# Side-chain replacements in a nanobody designed against NrdR

The target was the ATP-cone domain of the transcriptional repressor NrdR from Brucella abortus.

Target sequence: LMVVKKSGRRVPFDRDKLTRSIEVALRKRDVDSERVERAISGIVRQLESAGEAEVTSDEIGRLAMDALKGIDDIAYIRFASVYRNFSKAVD

Starting nanobody sequence: QVQLVESGGGLVQAGGSLRLSCAASGRTFSDYNMGWFRRAPGKEREFVATISRNGALTFYTDSVKGRFTISRDHAKNTVSLQMNSLRPEDTAVYYCAAADDFGLPLSEEDVDYWGQGTRVTVSA

Structure prediction before any mutation:
């Protein structure tokens, strides 16, 4: 599975990188590590079941946000700041 | 396509301050997480600081926490690194970095665009 970036670069999907990114969003949050591992495994299964050779980094970010929304609202907001460019005039 | 140009490096005595600036040109500056890396003489390039796309989330390597502050200005398409309480071990070439990535902190391998670097020398 390859991740296609906005620059056009293609890099292999790295589960450990996804794990570290989610753990950063969960810093100082009291969340069960088994819930986190299940969420990461769920994201990986979704990517594998799609059967595509490539995925965008935006789509991976979207899947991670969806998973975090079910786990911790603060972690979701933290991760969203990385993934999305919120307009200053909106919200 | 993004071009990054750093400025603000120089020679400073230990305990002093410098402010590095990185001007980004090209489209969609707001599409990238931004960061600073550094390379000390004889060492590998290492992560210093990162700031998320909208500026809400920042991370620092442990050795600079409380001394360095990263910020970004979307109106000017700039990223800055305010470096206070400088130490000789902060001596390095500092690189601005931009990445389209889903995680923080940035890894060197995830960086899409690098600046050319600006030299910071901190004398004892």
């Amino acid at each position: 599975l390859m991740v296609v970036k906005k620059s056009g670069r293609r890099v292999p999907f790295d589960r450990d990188k996804l794990t570290r990114s989610i753990e950063v969003a969960l810093r100082k949050r009291d969340v069960d590590s088994e819930r986190v591992e299940r969420a990461i495994s769920g994201i990986v299964r979704q990517l594998e079941s799609a059967g595509e050779a490539e995925v965008t980094s935006d789509e991976i970010g979207r899947l991670a946000m969806d998973a975090l929304k079910g786990i911790d609202d603060i972690a979701y907001i933290r991760f969203a700041s990385v993934y999305r460019n919120f307009s200053k005039a909106v919200d | 396509q993004v071009q990054l140009v750093e400025s603000g490096g120089g020679l400073v005595q230990a305990g002093g301050s410098l402010r590095l600036s990185c001007a980004a040109s090209g489209r969609t500056f707001s599409d990238y997480n931004m960061g600073w890396f550094r390379r000390a003489p004889g060492k590998e390039r290492e992560f210093v600081a990162t700031i998320s796309r909208n500026g809400a989330l920042t991370f620092y390597t442990d050795s600079v926490k409380g001394r360095f502050t990263i910020s970004r200005d979307h109106a000017k398409n700039t990223v800055s690194l305010q470096m206070n309480s400088l130490r000789p071990e902060d001596t390095a070439v500092y690189y601005c970095a931009a990445a389209d990535d889903f995680g923080l902190p940035l890894s060197e391998e995830d960086v899409d665009y690098w600046g050319q670097g600006t030299r910071v020398t901190v004398s004892a």

All structures and changes in binding described here came from computation, not from measurement.

## The CDR3 loop

In trial 1, L104E+V111L (numbered sequentially along the chain) left predicted binding essentially unchanged. Binder position 104 lay against target V82 as either leucine or glutamate. Position 111 kept its hydrogen bond to target R9, which it made through its backbone. The starting design remained the parent sequence.

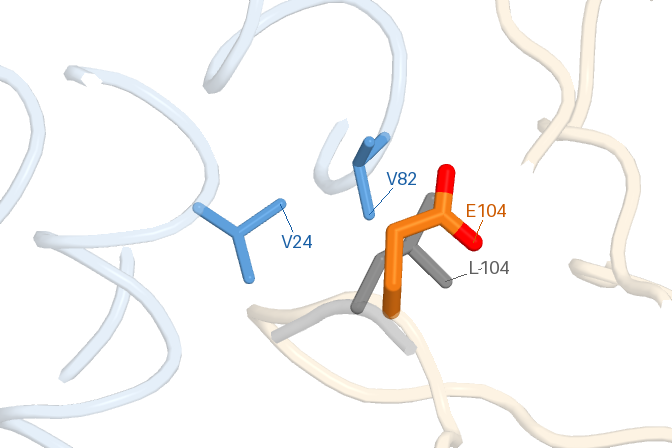
L104E is shown with the old side chain in gray, the new one in orange, and target V24 and V82 in blue. Dashes in these pictures mark polar contacts in a single prediction; some don't hold up in repeat predictions, and the text doesn't count them.

Trial 2, D100W+V111Y, was about level by the score and was not kept. Binder D100 had formed a salt bridge with target K6 and a hydrogen bond to its backbone, but lay near the like-charged target D58. Tryptophan instead rested against target K6 and N85, while position 111 kept its backbone bond. New packing and relief of repulsion may have offset the lost polar contacts.

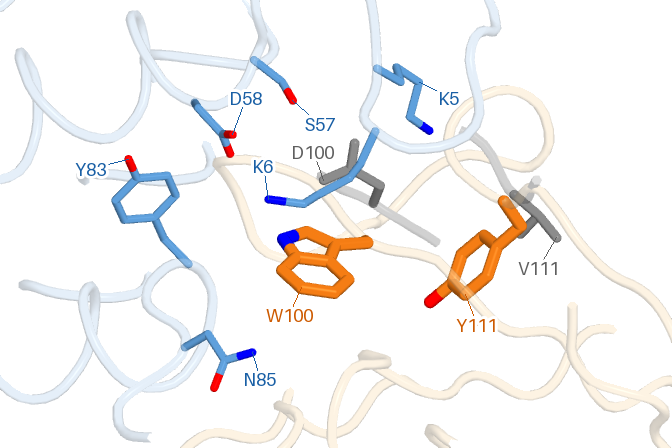
D100W+V111Y is shown with target K6, D58 and N85.

D110S, in trial 3, made no appreciable difference to predicted binding. Serine preserved the binder's backbone hydrogen bond to target K5 but lost the salt bridge and packing with target K17. Binder D100 gained a backbone hydrogen bond to target K5, perhaps in compensation. The parent sequence was unchanged.

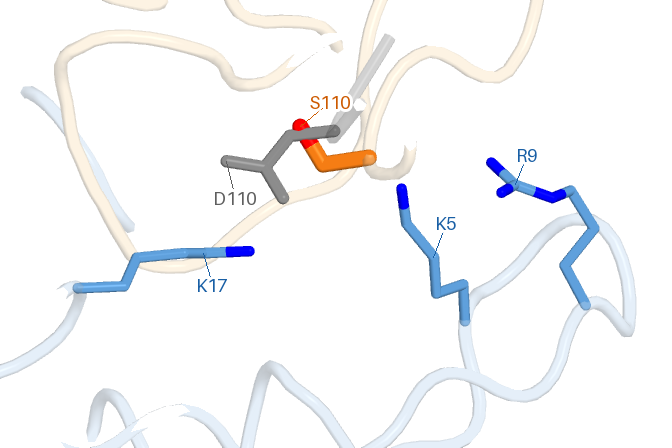
D110S is shown with target K5, R9 and K17.

In trial 4, F102Y was predicted to improve binding and was carried forward. Phenylalanine had sat among target K17, L18 and I60. Tyrosine kept these neighbors, reached target V3, F13 and Y83, and hydrogen-bonded to the backbone of target D14. The binder backbone also gained bonds to target S21 and Y83. The added hydroxyl probably anchored the ring by finding a polar partner in a largely hydrophobic pocket.

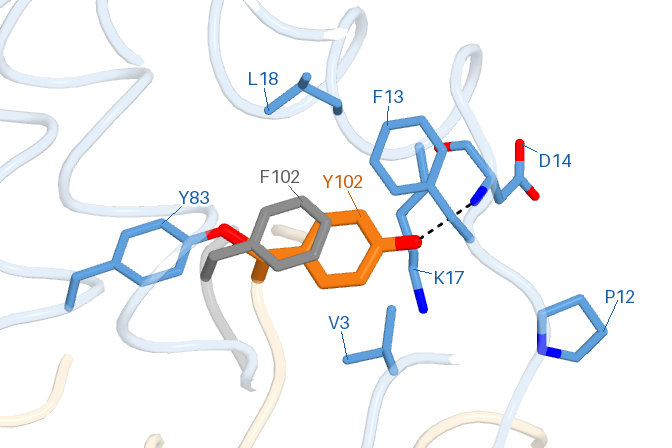
F102Y is shown with target V3, F13, D14, K17, L18 and Y83.

Trial 5, L104I+S107R, was superior by the score, and both replacements entered the parent sequence. Isoleucine retained the leucine's contacts with target S21 and V82 and added target V24. Binder S107 had lacked a steady partner, whereas arginine formed a salt bridge with target D14 and lay against target K17 despite their like charges. Either the nonpolar contact or the charge pair could have helped, and the trial did not separate them.

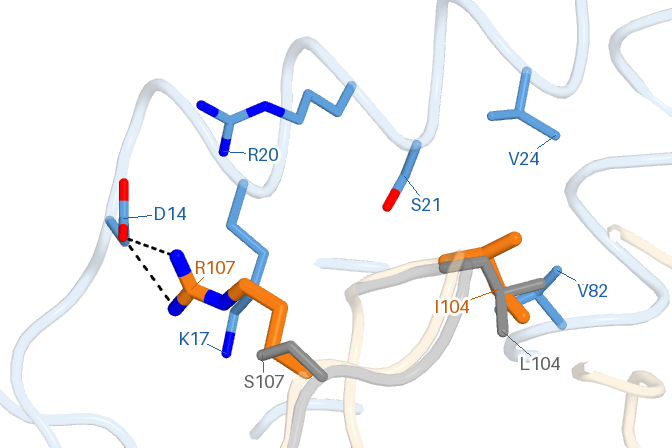
L104I+S107R is shown with target D14, K17, S21, V24 and V82.

## CDR2 near target residues 78–82

S52N was predicted to improve binding in trial 6 and was retained. Serine had hydrogen-bonded to target S81 and touched target S81 and V82. The longer asparagine bonded instead to the backbone of target R78. Next to it, binder R53 gained a salt bridge with target D58 while losing a backbone bond to target S81 and contact with target Y83. The new polar pairings apparently outweighed the losses.

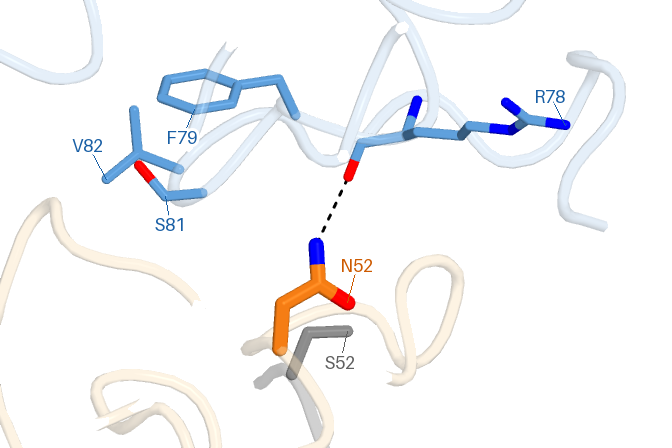
S52N is shown with target R78, F79, S81 and V82.

## CDR3 around target K5, K6 and K17

Trial 7, D110W, was far inferior by the score and was discarded. Tryptophan kept the backbone bond to target K5 and still touched target K17, but could not form the salt bridge. In CDR2, binder N52 and R53 lost their links to target R78 and D58, suggesting that the bulky ring shifted the wider interface.

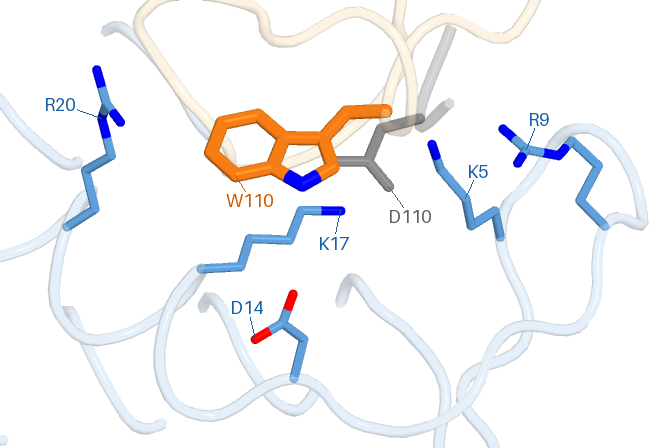
D110W is shown with target K5, R9, D14 and K17.

In trial 8, D100P was predicted to impair binding severely and was rejected. The aspartate had contacted target K5 and K6, with a salt bridge to the latter and hydrogen bonds to target K6 and S57. The proline variant could not be placed reliably on the target, so its contacts were unknown. Proline lacks an amide hydrogen and restricts the backbone, which may have distorted the loop.

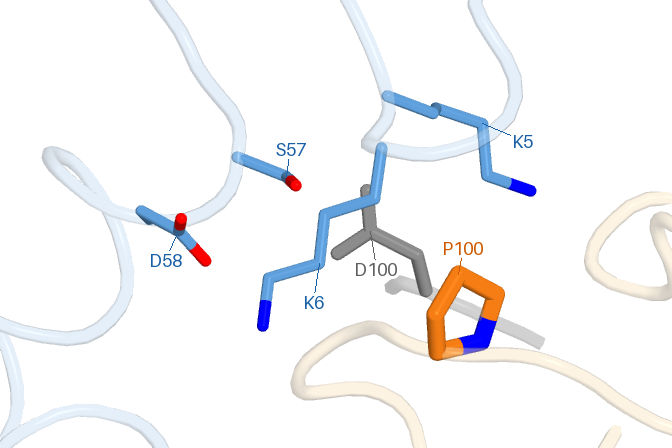
D100P is shown with target K5, K6, S57 and D58.

G103D, in trial 9, was also far inferior by the score and was dropped. Glycine had only grazed target K17 and S21. Aspartate pressed against target K17 without forming a salt bridge, while binder D31, N52 and L57 each lost a contact. The loop may have needed the small size or backbone freedom of glycine.

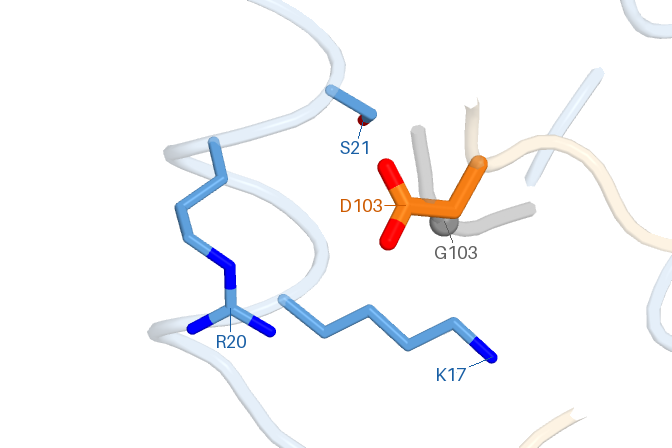
G103D is shown with target K17, R20 and S21.

Trial 10, D110T, was predicted to impair binding greatly, and aspartate stayed. Threonine kept the backbone bond to target K5 but lost the salt bridge and packing with target K17. Serine had lost the same contacts without penalty in the starting design, so that loss was an incomplete explanation. Here binder D101 also lost its salt bridge to target K5. The branched side chain or the altered parent sequence may have made the difference.

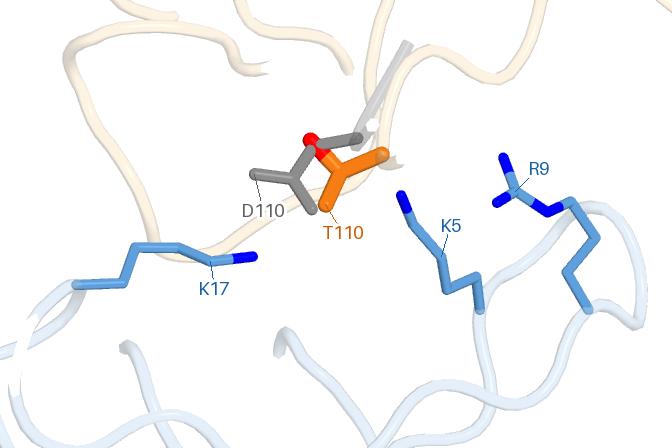
D110T is shown with target K5, R9 and K17.

The pair D100N+R107Y proved far inferior by the score in trial 11, and neither replacement was kept. Asparagine touched target K6 but lacked the aspartate's salt bridge and hydrogen bonds. Tyrosine lay against target R20, giving up the arginine's bridge to target D14. Binder R53 also lost its bridge to target D58. Removing several charge pairs together was a plausible cause, although neither replacement could be blamed alone.

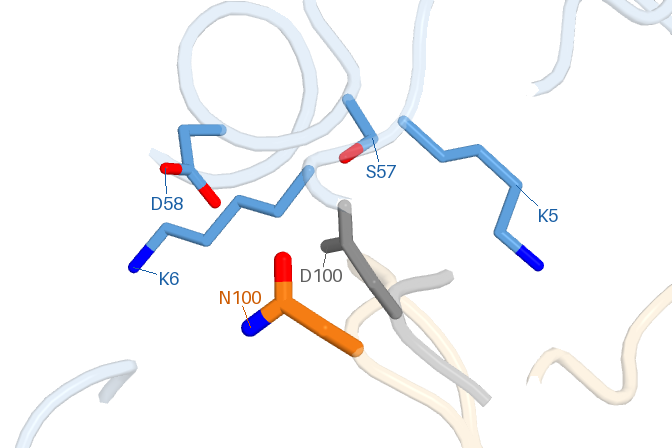
D100N is shown with target K5, K6, S57 and D58.

In trial 12, Y102L was predicted to impair binding strongly and was set aside. Leucine contacted the hydrophobic target residues L18, I60 and F79, but did not reach target V3 or F13, and the hydrogen bonds to target D14 and S21 disappeared. A smaller, purely nonpolar side chain seemed insufficient for this pocket.

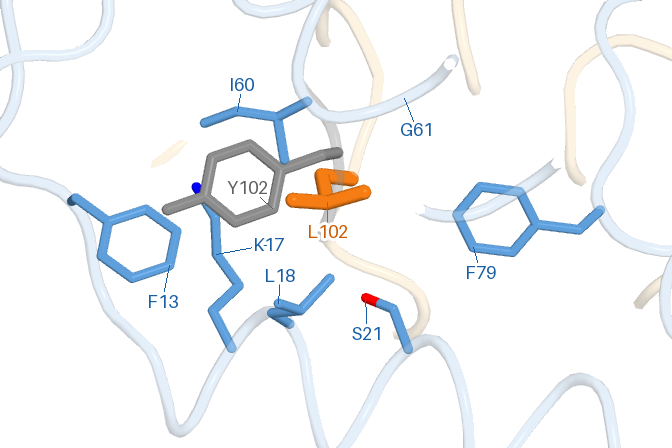
Y102L is shown with target F13, L18, S21, I60 and F79.

## CDR2 and CDR3 along the target helix bearing K17 to A25

Trial 13, L57I, was superior by the score and gave the new parent sequence. At this CDR2 position, leucine had touched target V24, A25 and R78. Isoleucine kept the last two and exchanged target V24 for F79, while binder I104 gained packing against target S21. Since the two side chains are equal in size, the benefit probably came from shape, with branching nearer the backbone suiting this surface.

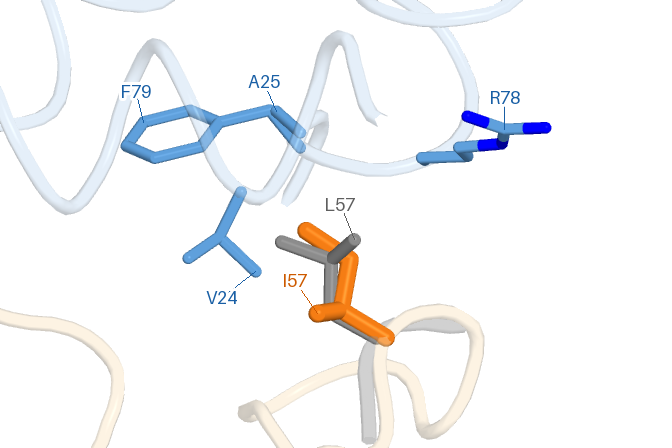
L57I is shown with target V24, A25, R78 and F79.

F59Y was inferior by the score in trial 14 and was not adopted. The CDR2 ring still lay against target V24, and tyrosine added packing and a hydrogen bond with target R20. These contacts did not explain the result.

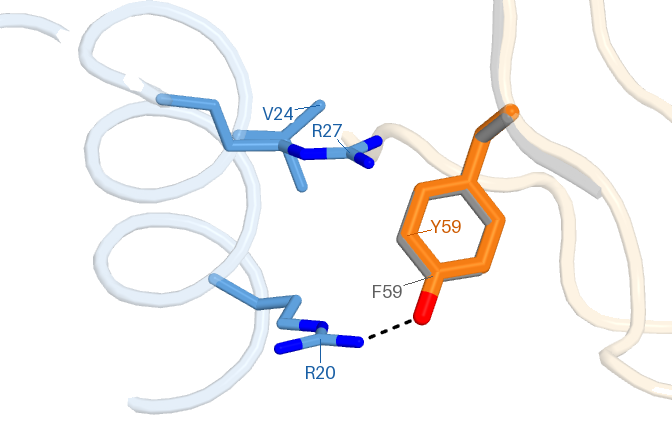
F59Y is shown with target R20, V24 and R27.

In trial 15, I104T was predicted to impair binding markedly, so isoleucine remained. Threonine kept the CDR3 backbone bond to target S21 but lost the packing against target S21 and V24, and binder Y102 lost contact with target V3 and F13. Polarity alone was an unlikely cause, since glutamate had been tolerated here in trial 1. The shorter side chain may instead have given less support to the nearby tyrosine, which the starting design had lacked.

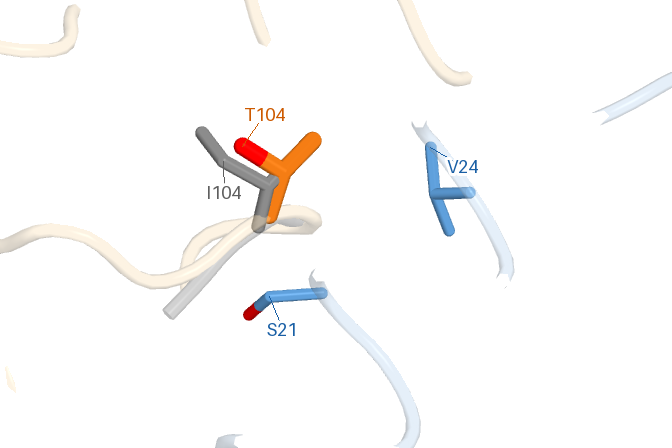
I104T is shown with target S21 and V24.

Trial 16, I57V, was far inferior by the score and was rejected. With one carbon fewer, valine lost the contacts with target A25, R78 and F79 and merely brushed target V24. Binder N52 and N54 also lost hydrogen bonds to the target backbone at R78 and I77, respectively. Filling this space thus appeared to hold the neighboring part of CDR2 in position.

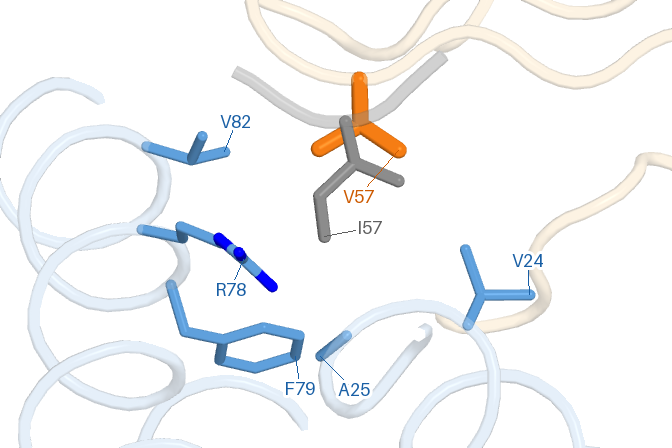
I57V is shown with target V24, A25, R78 and F79.

The reversion Y102F, in trial 17, was predicted to impair binding greatly, and tyrosine was kept. Phenylalanine still touched target K17, L18 and I60, but lost target V3 and F13 along with the hydrogen bonds to target D14 and S21. As only the hydroxyl had been removed, this supported the inference that it seated the ring in its pocket.

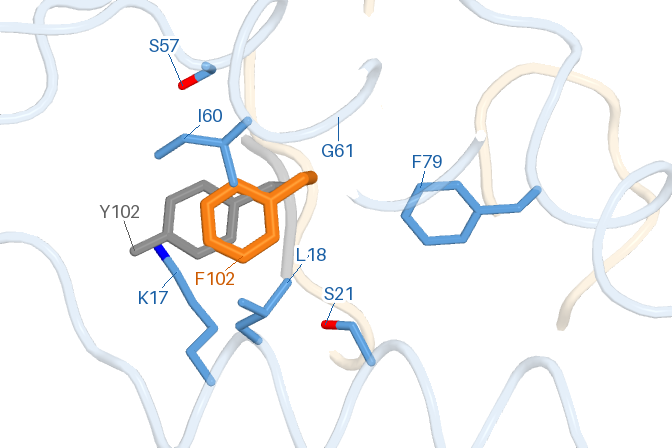
Y102F is shown with target K17, L18, S21 and I60.

In trial 18, G103Y was far inferior by the score and was discarded. Where glycine had made scant contact, tyrosine lay against target K17, R20 and S21. However, binder D101, Y102 and I104 lost packing with target K5, F13 and S21, respectively. As with aspartate, a side chain here seemed to gain its own contacts at the expense of others.

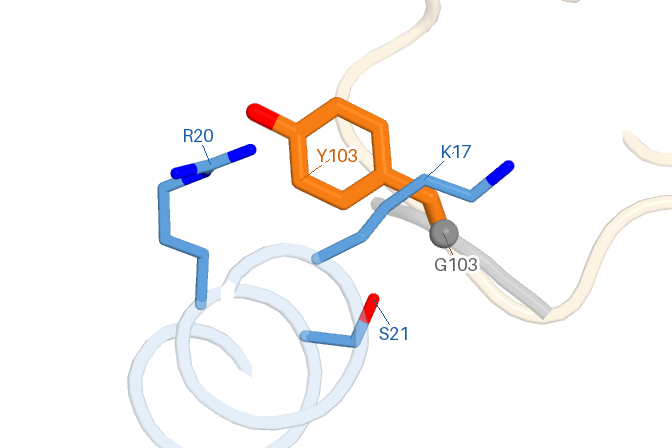
G103Y is shown with target K17, R20 and S21.

## The whole interface

The best design carried S52N+L57I+F102Y+L104I+S107R. It was far superior to the starting design by the score, and its interface was predicted with confidence.

Final nanobody sequence: QVQLVESGGGLVQAGGSLRLSCAASGRTFSDYNMGWFRRAPGKEREFVATINRNGAITFYTDSVKGRFTISRDHAKNTVSLQMNSLRPEDTAVYYCAAADDYGIPLREEDVDYWGQGTRVTVSA

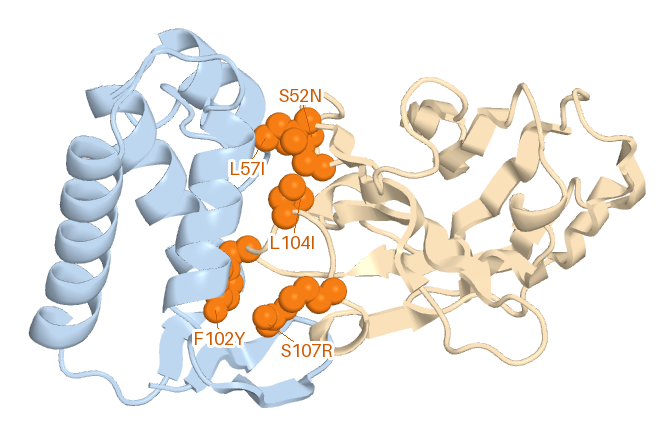
The final complex is shown with the target in pale blue, the binder in pale orange, and the side chains that differ from the start as orange spheres.

The predictions favored a binder with tyrosine at position 102, its ring among target V3, F13, L18 and I60 and its hydroxyl bonded to the backbone of target D14. Beside it, they favored glycine at 103 and isoleucine at 104, the latter against target S21 and V24. In CDR2, the preferred residues were isoleucine at 57 against target A25, R78 and F79, asparagine at 52 to engage the target backbone, and phenylalanine at 59 against target V24.

Around these contacts, the modelled interface matched opposite charges. Binder D100, D101, D110 and D112 met the basic target residues K5, K6, R9 and K17, while binder R53 and R107 paired with target D58 and D14. Binder D101 and D112 were never varied. Positions 100 and 110 each tolerated a replacement in the starting design, but aspartate was favored in every later comparison.

The predictions argued against shortening binder residues 57 or 104, removing the hydroxyl at 102 or adding one at 59, and putting a side chain at 103. They also disfavored proline at 100, threonine or tryptophan at 110, and removal of the charges at 100 and 107 together.